# A nanobody against a Chloroflexota host attachment protein

The surface this nanobody covers on its target, a host attachment protein from Chloroflexota, combines a strand with a neighbouring helix and mixes hydrophobic, polar and charged side chains. All structures and outcomes here are computed from modelled interfaces, not measured.

Target sequence, possibly a single domain: MTRNVGLWIDHKNAYLVWLGENRIQVIPSNLTPRVRTGATRIGGLYNQGLDSELGHNDRYQHQLREYYENVIQAIREAERIFVMGPGEAKHEFEKALQKHKDLRGRLLKLEPADKMTQRQLVARVRQFFTQELAA

Starting binder: QVQLQESGGGSVQAGGSLRLSCVASGSSSNFIFMDWYRQAPGKQRELVAGISNDGVAEYGDFVKGRFTISRDNAKNTVYLQMDSLKPEDTAVYYCAAFYIISVLSVEYYWGHGTQVTVSS

Co-folded model of the target and the binder:
């Protein structure tokens, strides 16, 4: 049985549609919001150090790489992968996926797609894989 | 072999509340969507609310925040909490479940319905 997955991804969530398993799987990014490095008095004491923009940016990039790796591990069993998304996350995900040589040939299409309902997402994923069978 | 059984319907005064339940039984238990529809006499069946197996809900426009759908995947049960009921909510309410057999074939299972009557 060929395992097909459709994926819609942005920087907040990845939605995985597993048609053969009747399953939607949601993987949140859990990205830490950026922390402002501005001063607050005390009541207004300045708060620095742990809130440095450089340290926060390093944490953000680490969390983002972990997010993509988590998605890759979740789809590792898929033989055919369809990826959608509205912005840069789908491209960043593709780059992360390409580092996994065993998975490189499985990505069938990367497509721009604005946010949609889960019913619309399932319909689009079914449409895509139906067209692949006919091709 | 899949059977959907609704419960919780009945009569209530306008402004009242009811909670519907629907249990799915049979050999298949992993439905990607579970939904509530309603049909008043002489009208078309319309979606009231639906919920995916990851917990994302959708509502018909007429609901306007009065109803809440929820789902217990372990029990294959969907619930509809109906608050601030109006006489126009009077209808037979049907549970439905959506199952994907393959990319080309899908199945929609229906319950027998439960009557909800809202008196003014």
């Amino acid at each position: 049985m060929t395992r097909n997955v459709g994926l819609w991804i942005d920087h907040k969530n990845a939605y995985l549609v597993w048609l053969g398993e009747n399953r939607i799987q949601v993987i949140p990014s859990n990205l830490t919001p950026r922390v402002r490095t501005g001063a607050t008095r005390i009541g207004g004491l300045y708060n620095q150090g742990l809130d440095s923009e450089l340290g926060h940016n390093d944490r953000y990039q680490h969390q983002l790489r972990e997010y993509y790796e988590n998605v890759i591990q979740a789809i590792r069993e898929a033989e055919r992968i369809f990826v959608m998304g509205p912005g840069e996350a789908k491209h960043e995900f593709e780059k992360a996926l390409q580092k996994h040589k065993d998975l490189r040939g499985r990505l069938l299409k990367l497509e721009p797609a604005d946010k949609m309902t889960q019913r619309q997402l399932v319909a689009r994923v079914r449409q895509f894989f139906t067209q692949e069978l006919a091709a | 072999q899949v059977q959907l059984q609704e419960s919780g319907g009945g009569s209530v005064q306008a402004g009242g509340s009811l909670r519907l339940s629907c249990v799915a039984s049979g050999s298949s238990s992993n439905f990607i969507f579970m939904d509530w529809y309603r049909q008043a006499p002489g009208k078309q069946r319309e979606l009231v609310a639906g919920i995916s197996n990851d917990g994302v809900a959708e509502y018909g426009d007429f609901v306007k925040g009065r109803f809440t759908i929820s789902r217990d995947n372990a029990k294959n049960t969907v619930y509809l909490q109906m608050d601030s009921l109006k006489p126009e909510d009077t209808a037979v309410y049907y549970c439905a479940a959506f199952y994907i057999i393959s990319v080309l074939s899908v199945e929609y299972y229906w319950g027998h319905g439960t009557q909800v009557t809202v008196s003014s």

Numbering is sequential along each chain and follows no antibody scheme. Each trial modifies the best design so far and is compared with it.

## CDR3 beside the target's Asn22

What is the expected binding outcome of Tyr99Ser?

Result: Probably diminished binding. The binder's Tyr99 rests against the target's Asn22, whereas the serine variant cannot be placed with confidence. Serine may be too small to preserve that contact.

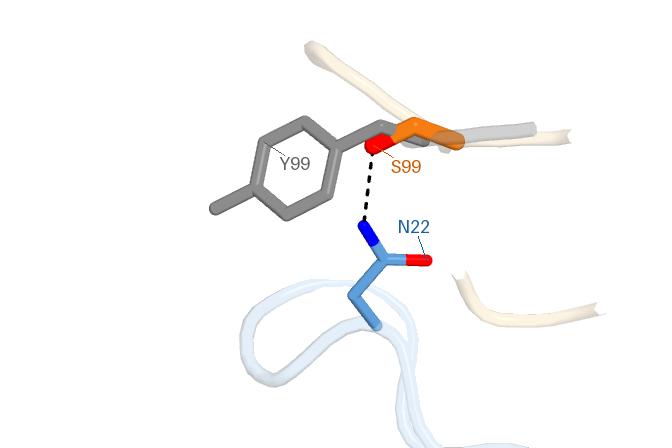
Tyr99Ser beside Asn22, with the old side chain gray, the new one orange and target residues blue. Only one of the repeated predictions is pictured each time, with dashes for its possible hydrogen bonds; the text counts only contacts that most of the models share.

Were the binder to carry Phe98Tyr and Ile100Tyr, how would it fare?

Result: Likely far worse. The binder's Phe98 only grazes the target's Asn22, while the Ile100 backbone hydrogen-bonds to it. The variant's placement is uncertain; added bulk could disturb the loop, but neither mutation is isolated.

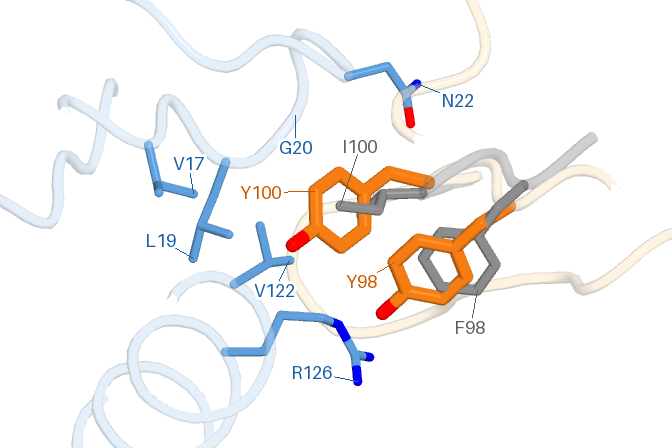
Ile100Tyr and Phe98Tyr near the target's Asn22, Val122 and Arg126.

## CDR1 between strand and helix

Is predicted binding preserved with Phe33Arg and Glu58Gln?

Result: No, it is greatly reduced. The binder's Phe33 nestles among the target's Ile24, Gln118, Arg119 and Val122, and Glu58 in CDR2 touches Thr117. No reliable pose emerges. Arginine plausibly suits this partly hydrophobic site poorly, bringing positive charge beside Arg119.

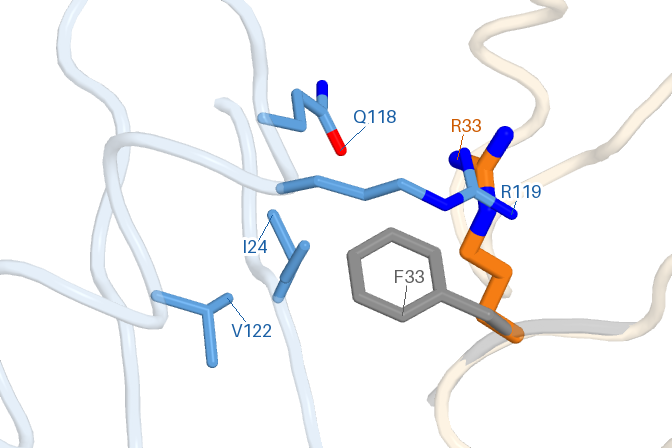
Phe33Arg, overlaid on the earlier pose, with the target's Ile24, Gln118, Arg119 and Val122.

Is the binder predicted to bind better with Phe33Trp, Ser102Tyr and Val103Ala?

Result: No, far worse. Besides enlarging the ring at 33, this alters CDR3, where Ser102 brushes the target's Arg126 and Val103 contacts Leu133 while its backbone hydrogen-bonds to Arg126 and Thr130. With no dependable model, crowding and lost hydrophobic contact both remain possible causes.

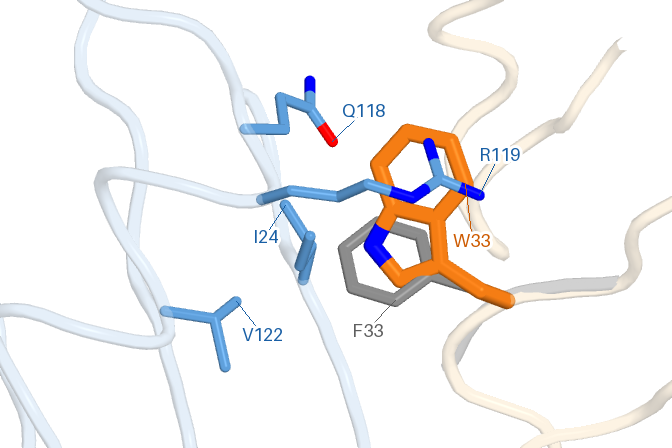
Phe33Trp, superimposed on the earlier pose, among the target's Ile24, Gln118, Arg119 and Val122.

A quick check on Phe33Trp with Glu58Arg: gain, loss or wash?

Result: A large predicted loss, again without a trustworthy pose. Tryptophan may not fit where phenylalanine does, although the charge reversal beside the target's Thr117 could also matter.

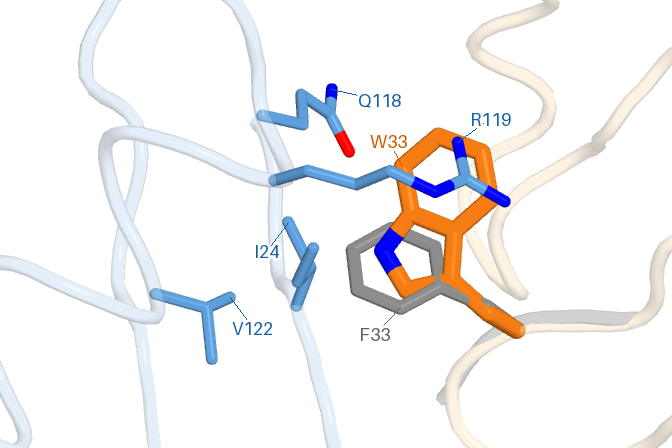
Phe33Trp against the target's Ile24, Gln118, Arg119 and Val122, laid onto the earlier pose.

What is the expected outcome of Phe33Leu, Asp35Thr and Tyr99Phe?

Result: Probably much weaker binding. The binder gives up the ring at 33, the charge that pairs Asp35 with the target's Arg119, and the hydroxyl of the tyrosine beside Asn22. The pose becomes uncertain, and these effects cannot be separated.

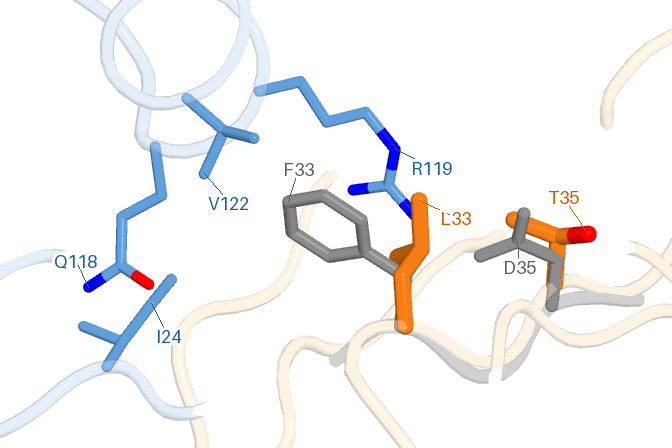
Phe33Leu and Asp35Thr, overlaid on the earlier pose, near the target's Ile24, Arg119 and Val122.

## Around the target's arginines

How would the binder fare with Gly50Asp and Asp54Gly?

Result: Likely far better, and both mutations are carried forward. In CDR2, Gly50 scarcely reaches the target's Arg119, but Asp50 forms a salt bridge with it. Asp54 leans on the target's Ile24, whereas Gly54 makes a backbone-to-backbone hydrogen bond with that residue. In effect, a negative charge moves from a hydrophobic neighbour to a positive one; either change may contribute.

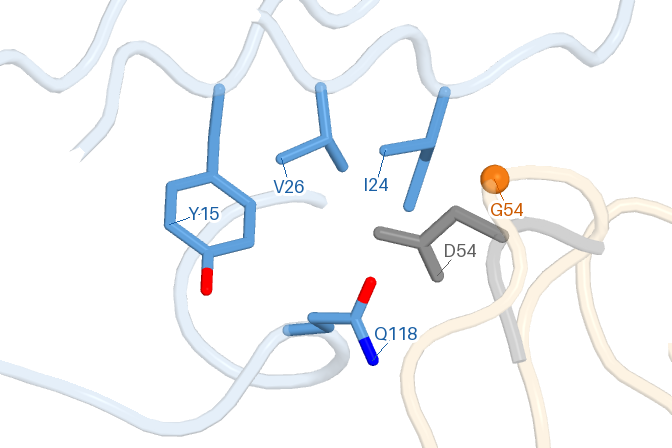
Asp54Gly with the target's Tyr15, Ile24, Val26 and Gln118.

Is predicted binding preserved in the Val106Asp variant?

Result: Preserved and improved, so Asp106 stays. The binder's Val106 lies against the target's Arg126; aspartate keeps that contact and adds a salt bridge. Elsewhere in CDR3, Ile100 now touches Arg126 and the Ser102 backbone hydrogen-bonds to it. This single mutation suggests that charge pairing helps seat the loop.

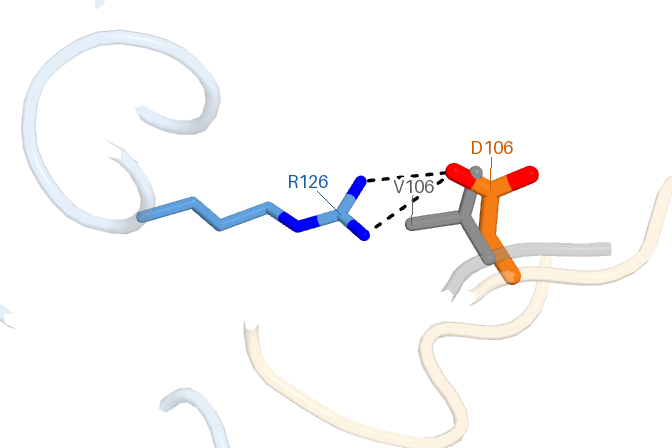
Val106Asp beside the target's Arg126.

## The patch around Ile24 and Gln118

Is binding predicted to improve with Phe33Asp and Glu58Thr?

Result: No, it is far worse. The mutations remove the binder's central ring and the glutamate that touches the target's Thr117 and, by now, hydrogen-bonds to the Gln118 backbone. No convincing pose remains. Despite nearby Arg119, aspartate is probably a poor partner for Ile24 and Val122.

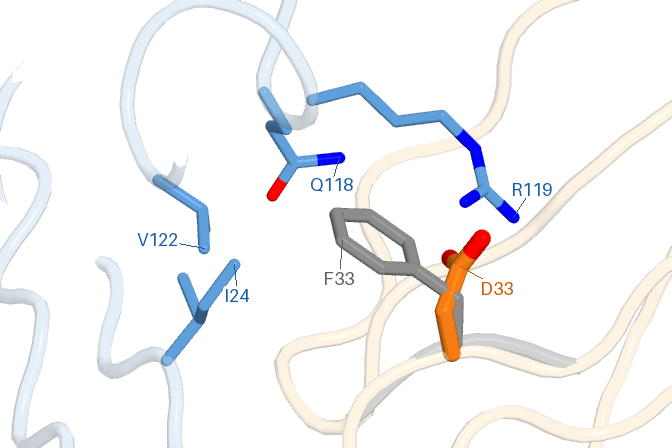
Phe33Asp, placed on the earlier pose, with the target's Ile24, Gln118, Arg119 and Val122.

Ile32Leu, Phe33Arg and Ile100Val together: gain, loss or wash?

Result: A large predicted loss. The binder's Ile32 contacts the target's Asn22 and Ile24, and Ile100 links Asn22 with Arg126. The variant cannot be positioned reliably. Replacing Phe33 with a charge is the most drastic change, though the milder two are not cleared.

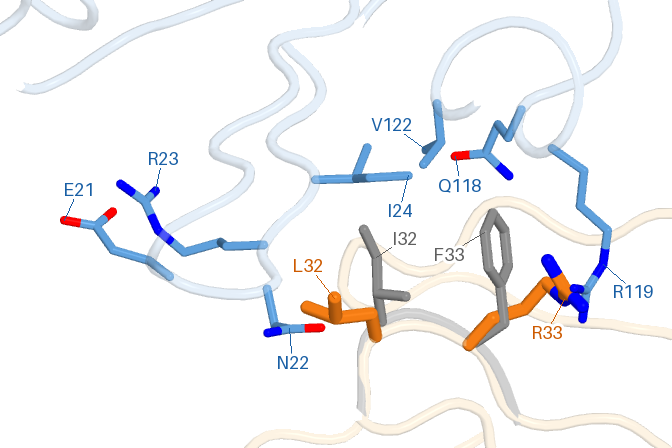
Phe33Arg and Ile32Leu, overlaid on the earlier pose, near the target's Asn22, Ile24 and Arg119.

What binding outcome is expected from Gly54Tyr and Tyr108His?

Result: Probably greatly diminished binding. Tyr54 lies against the target's Ile24 and Val26 but lacks glycine's backbone hydrogen bond, and the binder's Ser52 loses contact with Ile24. In CDR3, Tyr108 hydrogen-bonds to the target's Arg119, whereas His108 makes no lasting contact. The new hydrophobic contact apparently cannot offset these losses.

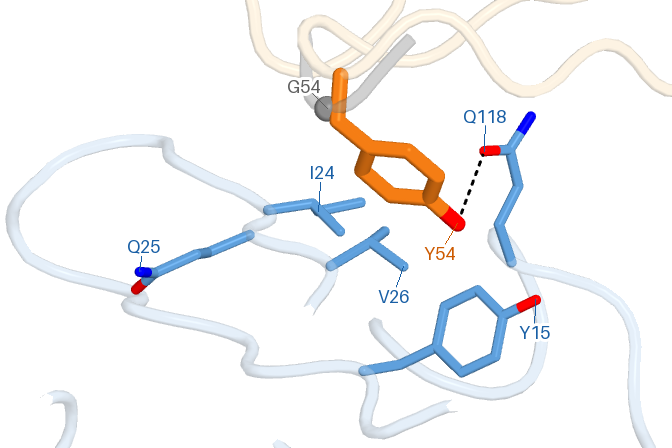
Gly54Tyr with the target's Tyr15, Ile24, Val26 and Gln118.

Were the binder to carry Ser52Ala, Gly54Ser and Tyr99Thr, how would it compare?

Result: Likely better, and all three are kept. Ser52 touches the target's Ile24 and hydrogen-bonds to Gln118; Ala52 simply rests on Gln118. Ser54 takes over both roles, giving up glycine's backbone bond. Thr99 hydrogen-bonds to the target's Asn22, where tyrosine only made contact.

The binder's Asn30 also regains a hydrogen bond to the target's Glu21 backbone, while its Val56 and Glu58 lose theirs to Gln118. This trial alone cannot apportion the gain.

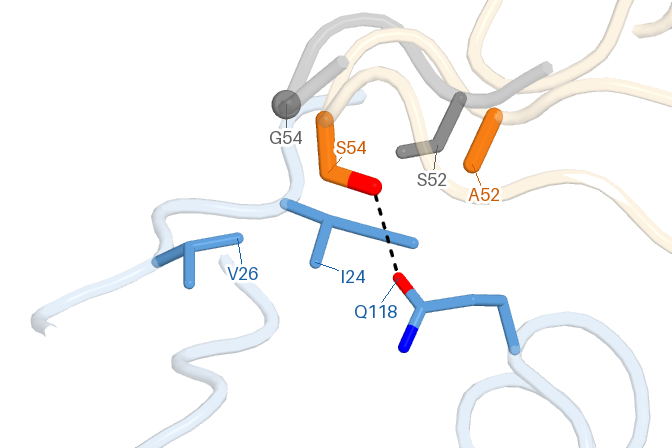
Gly54Ser and Ser52Ala beside the target's Ile24, Val26 and Gln118.

Does predicted binding hold up with Ile32Val and Ser54Asp?

Result: No, it falls sharply, and the pose is uncertain. Valine shortens a side chain that now reaches the target's Asn22, Ile24 and Val122. Aspartate replaces the hydroxyl bonded to Gln118 and returns a charge beside Ile24. The starting design accommodates Asp54, so that mutation may not be the whole explanation.

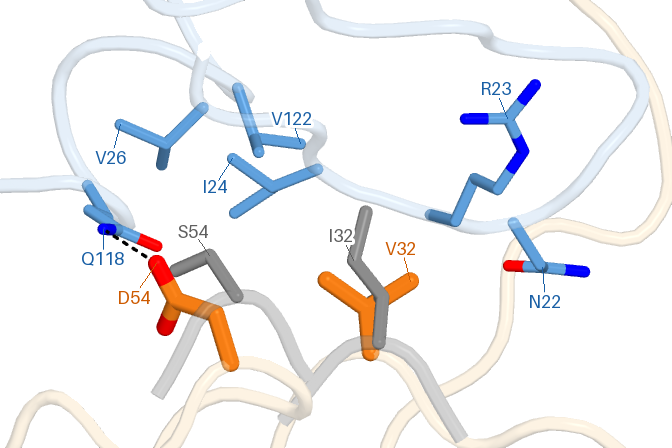
Ile32Val and Ser54Asp near the target's Asn22, Ile24, Gln118 and Val122.

## The contacts at Arg119 and Asn22

Is the binder predicted to bind better with Asp35Asn, Asp50Phe and Glu58Ser?

Result: No, about the same, but in a different pose. The binder's salt bridges to the target's Arg119 disappear, as does Glu58's contact with Thr117. Instead, Asn35 hydrogen-bonds to Gln127, Phe50 lies against Glu111 and Arg124, and Ser58 bonds to the Pro112 backbone. The tie therefore does not show that the aspartates are dispensable in the original pose. The best design so far stands.

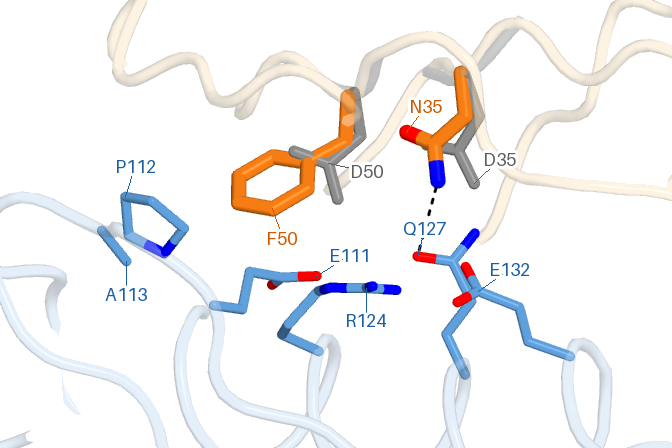
Asp50Phe and Asp35Asn near the target's Glu111, Arg124 and Gln127, with the old binder laid onto the new pose.

Is Thr99Tyr a gain, a loss or a wash?

Result: A predicted wash, and Thr99 stays. Threonine's hydrogen bond to the target's Asn22 gives way to tyrosine's surface contact, and either seems to serve. The earlier three-mutation gain thus probably comes from positions 52 and 54. The contacts do not explain why serine, chemically close to threonine, fares worse in the starting design.

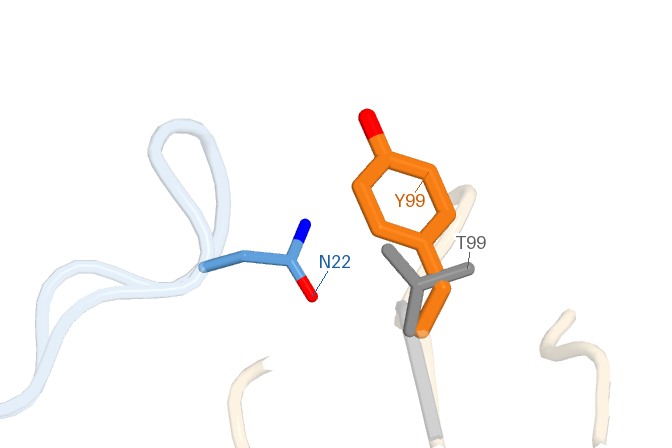
Thr99Tyr beside the target's Asn22.

## The interface as a whole

The best design overall carries Gly50Asp, Ser52Ala, Asp54Ser, Tyr99Thr and Val106Asp. It is predicted to bind far better than the start, with a confidently modelled interface.

Final binder: QVQLQESGGGSVQAGGSLRLSCVASGSSSNFIFMDWYRQAPGKQRELVADIANSGVAEYGDFVKGRFTISRDNAKNTVYLQMDSLKPEDTAVYYCAAFTIISVLSDEYYWGHGTQVTVSS

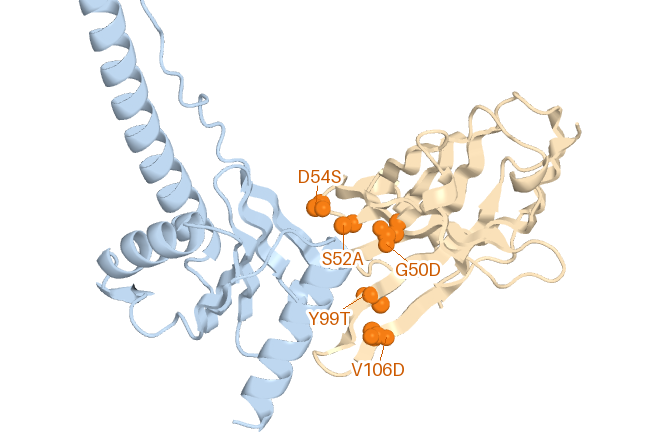
The final complex, with the target pale blue, the binder pale orange and side chains that differ from the start as orange spheres.

What does this target want from a binder?

The predictions favor a hydrophobic centre flanked by acidic partners for the target's arginines. At the centre, the binder's Ile32 and Phe33 cover the target's Ile24 and Val122. Every variant replacing Phe33 is predicted to bind far worse, though each also carries other mutations.

The binder's Asp35, Asp50 and Tyr108 engage Arg119, while Asp106 and the CDR3 backbone hold Arg126; Asp106 is the one gain traced to a single mutation. Near the target's Ile24 and Gln118, the models favor small, uncharged side chains such as Ala52 and Ser54. Binder position 99 accepts threonine or tyrosine against Asn22.

The predictions argue against replacing Phe33 and against serine at 99. More tentatively, because these changes come in combinations, they discourage bulk or charge at 54, shortening Ile32, tyrosines at 98 and 100, and losing Tyr108's hydrogen bond.